# Fitting a helical minibinder to a cyclase

Nonpolar side chains are favorable to bury, while charged ones need water or a suitable partner. This site on the target, a cyclase, presents both: a helix and nearby loops rich in leucine, phenylalanine and proline, beside strands that carry arginines. A 75-residue minibinder has to accommodate the two chemistries while keeping its three helices folded.

Target sequence: MARFVLERVIAAPPAEVFAAALDPGLHVRSMARHGETMVEAPAGGVFSEGSTVTWRARHFGIPFRLRSLVFDIDPPRGFRDRQIAGPFGAFLHVHEFEEHPRGTLMRDTITFRSPFGPLGRLVDRLVMRTYLQRLIEERNDTITAEIEGRGRTLSP

Starting binder sequence: HETLEVMLWWAGVLVDAFRNHKLTKEFIESILFFLEEFKKAYENYDEKLTEEQQRGKKKIIDAIEEVKAKLKELN

The two are predicted to dock like this:
């Protein structure tokens, strides 16, 4: 199992950051460079406990599909999602939101395993960890920009 | 159908590792082994391949040739 943690502080209350991170539309926008779409969307366009979603995108120049389960939704403190169908042997994303003097400390913990035994472990170390970190950073950049963009829009 | 898509995606990942990292001969040989297994899965698929699947198969074949050429240099 490979693991990484990303943290950043976002200048907004935890409830606002939590809502942005749970927004399916934001996720699609954050991955627009990869052509992401929801080929199976949650009912009503929002995630609730036990929601599933199927993402389709292009990664490494190739079509990618991953079906996720969203669970342990605990507003405004966190939620989780995991692969229930897709290319990984395992994939878990833990989202946490803590009060911070300057807003919210957002923490993303990703735990994953590529298939193929020792080769998969090498691929996780050399390629997949860095690639996934970059993808989550892109998603987190979108959360930051949309929240802080709302502030810039409201505060000309 | 979904199995071929997953194999193609992993072929892309393995090719990326091959191209962008200095790997031992043993790991390059492992990459070749799995690319060959993915090619076999395409060849043994029990339905006619779609045009997208045919393009995917070509990418795997091209990757195999690239990896084989590198292994030949290391001998």
């Amino acid at each position: 199992m490979a693991r990484f943690v990303l943290e950043r502080v976002i200048a907004a209350p935890p409830a606002e950051v939590f809502a942005a991170a749970l927004d399916p539309g934001l996720h699609v926008r954050s991955m627009a460079r990869h052509g992401e779409t929801m080929v199976e969307a949650p009912a009503g366009g929002v995630f609730s406990e036990g929601s599933t979603v199927t993402w389709r995108a292009r990664h490494f120049g190739i079509p990618f599909r991953l079906r996720s389960l969203v669970f342990d939704i605990d507003p405004p403190r966190g939620f989780r999602d995991r692969q229930i169908a897709g290319p990984f042997g395992a994939f878990l994303h833990v989202h946490e939101f803590e009060e911070h003097p300057r807003g919210t400390l957002m923490r993303d913990t990703i735990t994953f395993r590529s298939p193929f035994g020792p080769l998969g472990r090498l691929v996780d170390r050399l390629v997949m960890r860095t690639y996934l970190q970059r993808l989550i950073e892109e998603r987190n950049d979108t959360i930051t920009a949309e929240i802080e963009g709302r502030g810039r829009t409201l505060s000309p | 159908h979904e199995t071929l898509e997953v194999m193609l995606w992993w072929a892309g990942v393995l090719v990326d590792a091959f191209r962008n990292h200095k790997l031992t001969k043993e790991f390059i040989e492992s990459i070749l082994f799995f690319l060959e297994e993915f090619k076999k899965a395409y060849e043994n698929y029990d339905e006619k391949l779609t045009e997208e699947q045919q393009r995917g198969k070509k990418k795997i074949i091209d990757a195999i040739e690239e990896v084989k050429a590198k292994l030949k240099e290391l001998n």

All structures here are models, and the binding effects estimated from them have not been tested by experiment. Each candidate is made from, and compared with, the best design so far, called the reference.

## Helix 1 and the target's strands

What happens when the binder takes L8M in helix 1 and F27V in helix 2? The pair is predicted to be tolerated, with no clear gain. Met8 keeps leucine's contact with target Ile62 and adds Pro63, while the smaller Val27 still meets target Leu122 but loses Leu119.

Elsewhere, binder Trp10 and Leu14 reach target Val123 and binder Glu52 reaches target Pro63, but binder Phe38 leaves target Phe116. Gains and losses may roughly cancel, and the starting design remains the reference.

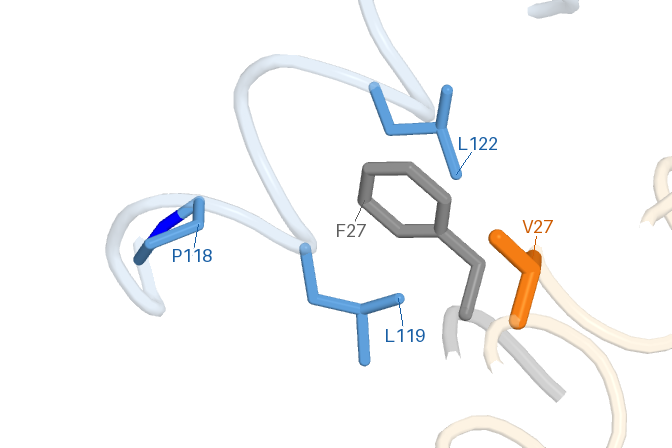
F27V beside target Pro118, Leu119 and Leu122, with the old side chain in gray, the new one in orange and target residues in blue. Here and below, any dashes link polar atoms that lie close in one sampled model; the discussion ignores those that don't recur across predictions.

How does W9K fare together with F27L? The modelled interaction gets much weaker, and both changes are dropped. In the reference, binder Trp9 lies against target Phe60, Ile62, Phe64, Pro87 and Met128, and binder Phe27 against target Leu119 and Leu122. The candidate cannot be placed reliably, so its contacts are unknown. A charged lysine is plausibly a poor substitute for a broad ring in such nonpolar surroundings, although F27L may contribute.

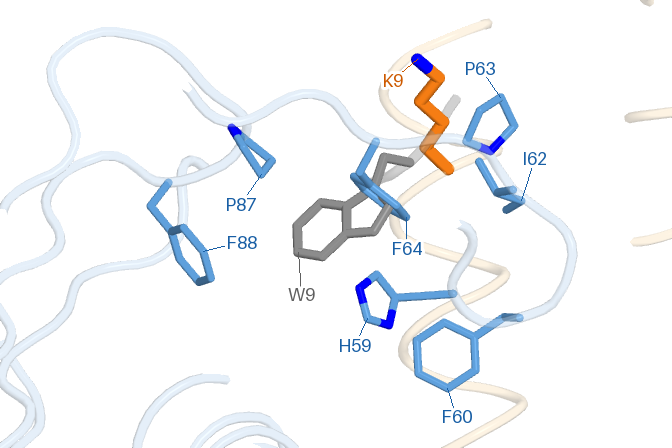
W9K among target residues including Phe60, Ile62, Phe64 and Pro87.

What does L8F do on its own? The modelled interaction is essentially unchanged, so Leu8 stays. Phenylalanine touches target Ile62 just as leucine does, and its larger ring finds no additional partner.

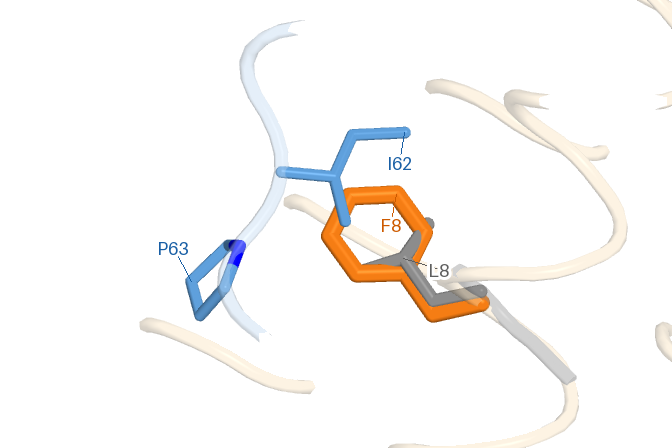
L8F next to target Ile62 and Pro63.

And if the binder combines W9V with F27L? This candidate is predicted to be damaging and is set aside. It has no dependable bound arrangement to inspect. Valine is nonpolar, but it is probably too small to cover the patch that Trp9 occupies, and it is less comfortable in a helix. Both candidates that replace Trp9 also carry F27L, so the importance of the tryptophan remains an inference.

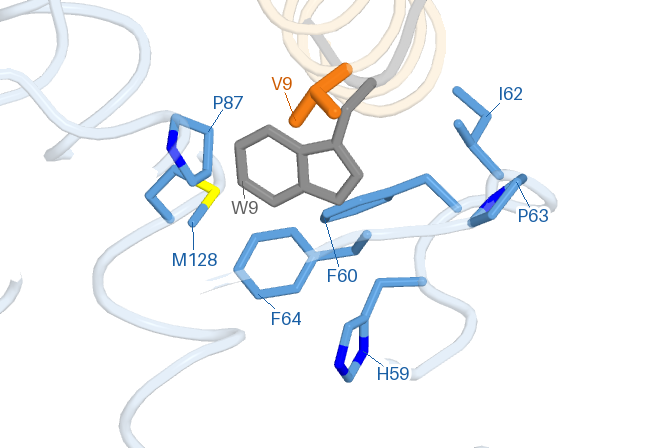
W9V with surrounding target residues including Phe60, Ile62, Phe64, Pro87 and Met128.

What follows from pairing E5T with L8R? The modelled interaction weakens, and the reference stands. There, binder Glu5 forms salt bridges with target Arg56 and Arg65, while Leu8 rests on target Ile62. Threonine lacks the negative charge, and Arg8 would bring a positive one near those target arginines. An electrostatic mismatch is plausible, but the candidate's placement is uncertain and the two effects cannot be separated.

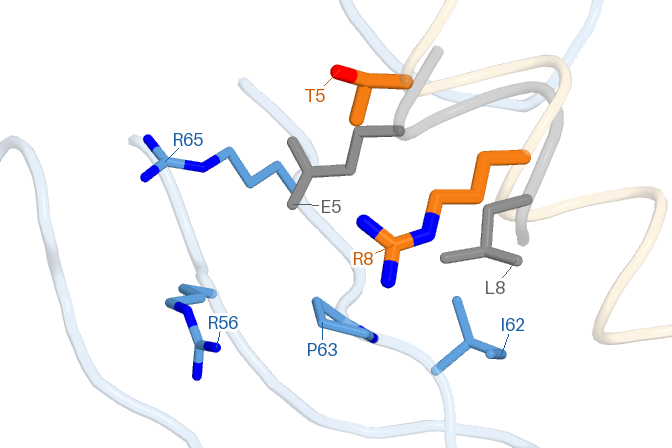
E5T and L8R near target Arg56, Ile62, Pro63 and Arg65.

## The supporting helices and the surface around target Phe116

Does D62E, in the binder's third helix, make a difference? It is predicted to be tolerated without benefit and is not carried forward. Neither aspartate nor glutamate makes a lasting contact with the target here, and the charge is preserved.

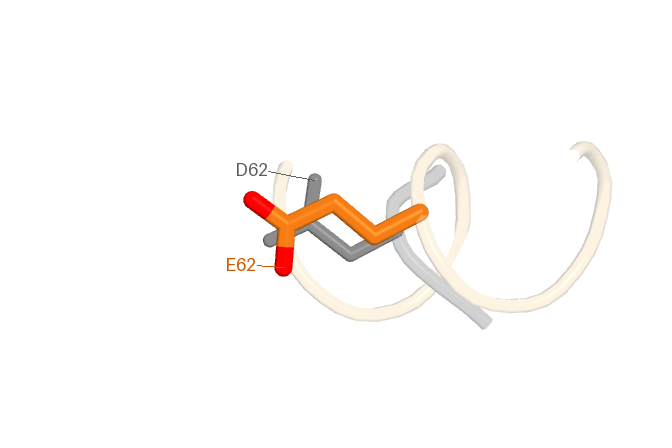
D62E on the binder, with no target residue close enough to be drawn.

How does the interface respond to F34M in helix 2? The modelled interaction holds about level, leaving the reference as it is. Methionine meets target Phe116 and Leu119, the same partners as phenylalanine, which suggests that a flexible nonpolar chain can stand in for the ring.

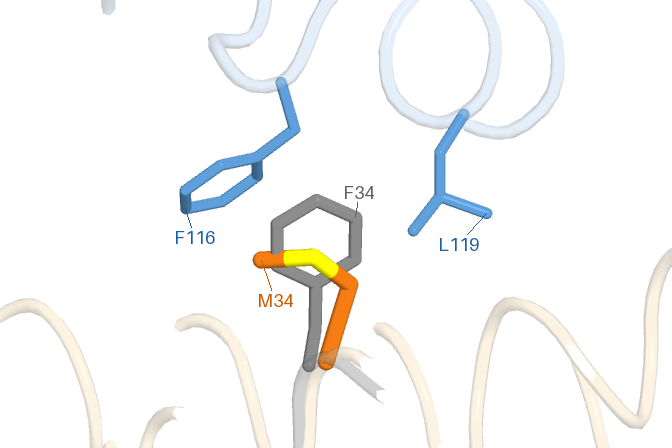
F34M alongside target Phe116 and Leu119.

What about F34Y at the same position? The modelled interaction gets stronger, and this candidate becomes the reference. Tyr34 keeps the contacts with target Phe116 and Leu119. Elsewhere, binder Glu5 gains target Pro63, while binder Ser30 loses target Leu119. Tyrosine's hydroxyl might suit a partly exposed position, but no new hydrogen bond to the target appears, and the contacts do not clearly explain the gain.

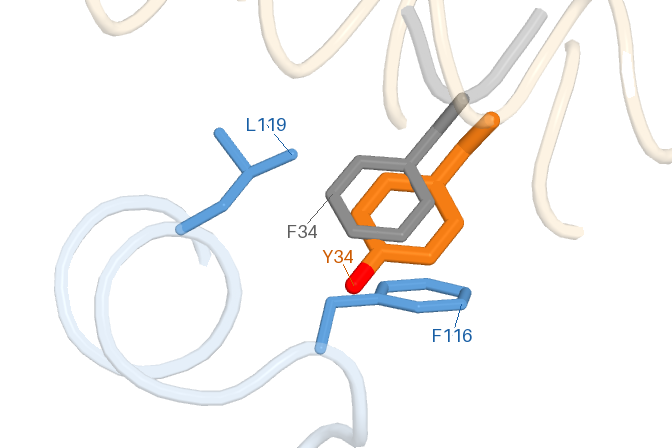
F34Y alongside target Phe116 and Leu119.

What is the effect of enlarging one binder side chain with A17L and shrinking another with F38V? Together they are predicted to be damaging, so the pair is not kept. Ala17 only grazes target Val127, whereas Leu17 rests against both Leu126 and Val127. Val38, however, gives up phenylalanine's contact with target Phe116.

Binder His21 also loses its hydrogen bond to the backbone of target Leu126, and binder Tyr34 loses target Leu119. These losses appear to outweigh the additions, which include binder Trp10 on target Phe88 and binder Leu14 on target Phe116. The comparison does not show which change is responsible.

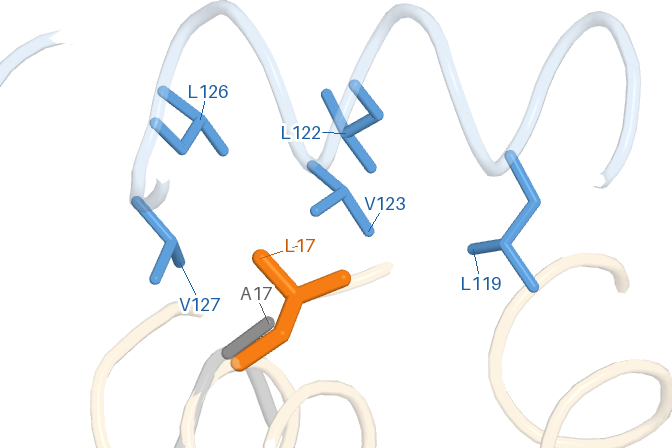
A17L facing target Leu119, Leu122, Val123, Leu126 and Val127.

## The rim near target Pro63 and Pro87

Does removing a charge near the binder's N-terminus with E2Q matter? The modelled interaction stays much the same, and Glu2 is retained. Neither side chain settles against the target. The salt bridge from binder Glu52 to target Arg56 disappears in this candidate, hinting that it contributes little.

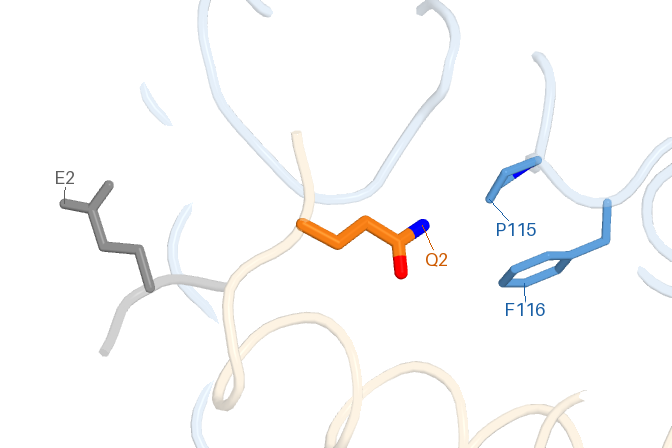
E2Q near target Pro115 and Phe116, with the old binder laid onto the new pose.

What comes of E52W in helix 3? The change is predicted to be tolerated but does not displace the reference. It exchanges the salt bridge to target Arg56 for a nonpolar contact with target Pro63, and the two may be of similar value.

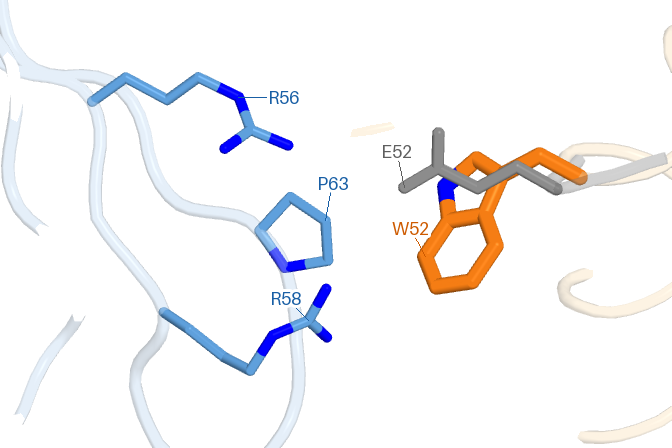
E52W beside target Arg56, Arg58 and Pro63.

How do V6D and L8Y act together? They are predicted to be advantageous, and both enter the reference. Asp6 stays against target Pro87, as valine does. Tyr8 spans target Ile62 and Pro63, where leucine reaches only Ile62, and binder Ser30 regains target Leu119.

Broader coverage by the tyrosine ring may help. Yet Met8 reaches the same partners in the first candidate without a net gain, so those contacts alone are an incomplete explanation. Asp6 also adds negative charge near an arginine-bearing surface, and neither change can take sole credit.

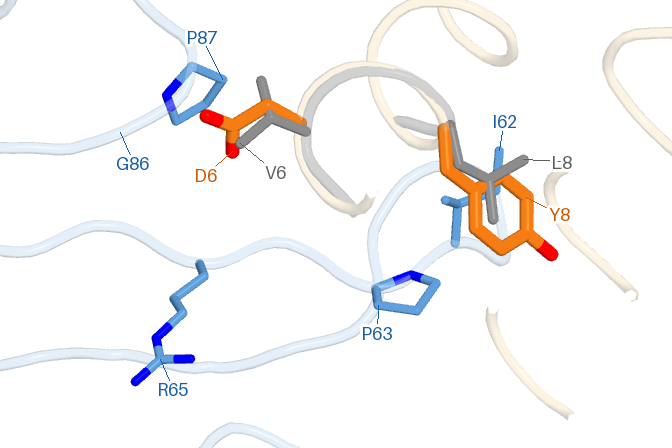
L8Y and V6D with target Ile62, Pro63, Arg65, Gly86 and Pro87.

Where does L14P combined with E52R lead? The modelled interaction becomes far weaker, and neither change is adopted. In the current reference, binder Leu14 touches target Leu119 and binder Glu52 pairs with target Arg58. No trustworthy complex emerges for the candidate. Proline lacks the backbone amide hydrogen and probably disrupts helix 1, while Arg52 could repel the target's arginines. Either or both may account for the result.

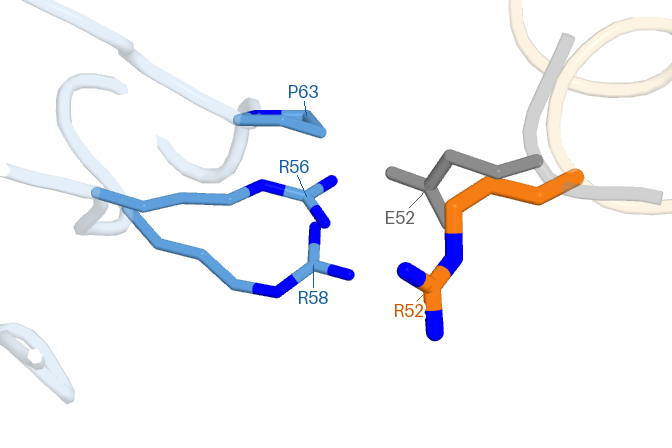
E52R near target Arg56, Arg58 and Pro63, with the candidate laid onto the earlier design's pose.

What if E2T accompanies Y8M? The result is a weaker modelled interaction, so Glu2 and Tyr8 remain. Thr2, like glutamate, has no persistent target partner. Met8 keeps target Pro63 but lets go of Ile62. This suggests that tyrosine covers the strand better than methionine in this setting, although an effect of E2T cannot be excluded.

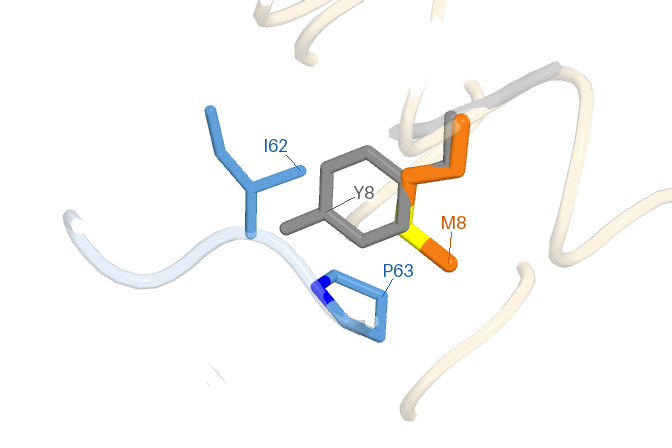
Y8M next to target Ile62 and Pro63.

## The two ends of helix 1

How does the binder fare with D16H and A17L side by side? The modelled interaction strengthens, making this candidate the reference. His16 retains aspartate's contact with target Phe60 and adds Val127. Leu17 turns alanine's glancing touch on target Val127 into contact with both Leu126 and Val127. Binder Trp10 also gains target Val123, while binder Ser30 loses target Leu119.

Removing a charge beside a phenylalanine and filling space along a nonpolar helix are both plausible benefits. A17L also occurs in the damaging pair with F38V, so a combined result is no verdict on either change alone.

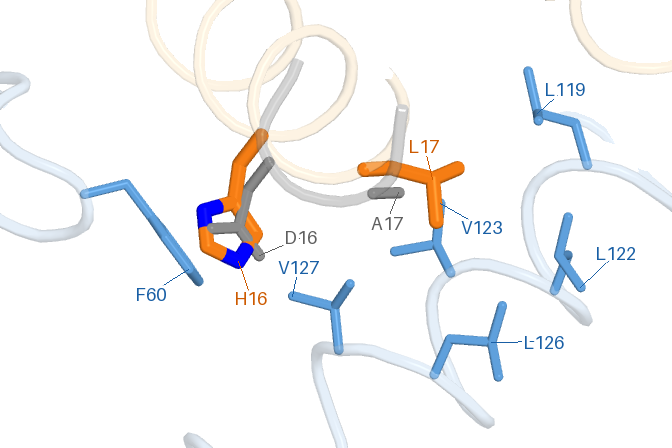
A17L and D16H beside target residues including Phe60, Val123, Leu126 and Val127.

What does E2L do in the loop before helix 1? It is predicted to be advantageous and is carried forward. Where Glu2 has no stable contact, Leu2 settles against target Pro87 and Phe116. Binder Trp9 also gains a hydrogen bond to the backbone of target His59, and binder Ser30 returns to target Leu119. Glutamine and threonine fail to engage the target from this position, so the benefit probably comes from added nonpolar surface more than from removal of the charge.

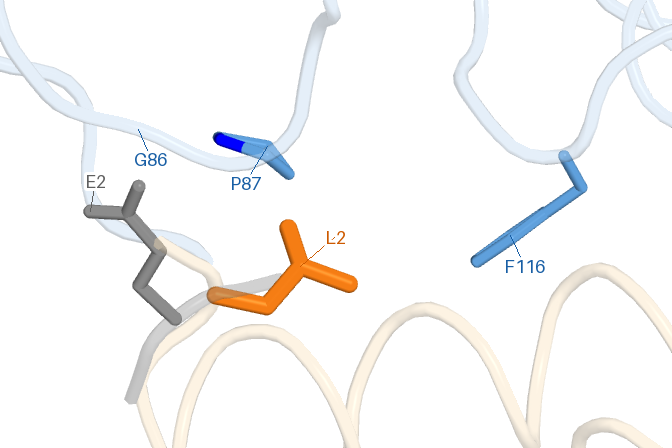
E2L beside target Gly86, Pro87 and Phe116.

## The whole interface

The best design overall carries E2L, V6D, L8Y, D16H, A17L and F34Y, and its modelled interaction is far stronger than that of the starting binder.

Its sequence: HLTLEDMYWWAGVLVHLFRNHKLTKEFIESILFYLEEFKKAYENYDEKLTEEQQRGKKKIIDAIEEVKAKLKELN

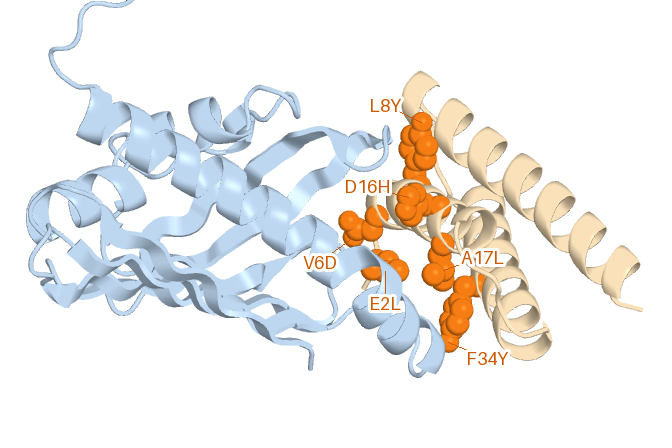
The whole final complex, with the target in pale blue, the binder in pale orange and side chains that differ from the start as orange spheres.

The predictions favor an aromatic center on an unbroken helix 1. Binder Trp9 covers the target patch around Phe60, Ile62 and Phe64, while Trp10 lies among target Pro87, Phe116 and Met128, and both form hydrogen bonds to the target backbone. Binder Val13 and Leu14 extend this nonpolar face. From helix 2, Phe27, Ile31, Tyr34 and Phe38 cover the region of target Phe116, Leu119 and Leu122, with tyrosine preferred at position 34.

Around that center, the models favor leucine at binder position 2, Asp6 together with Tyr8, and His16 together with Leu17. They support keeping an acidic residue at position 5, opposite target Arg56 and Arg65, while position 52 accepts glutamate or tryptophan.

The warnings all come from paired changes and are therefore less certain. The predictions argue against a small or charged replacement for binder Trp9, proline within helix 1, a small side chain at position 38, and positive charge facing the target's arginines.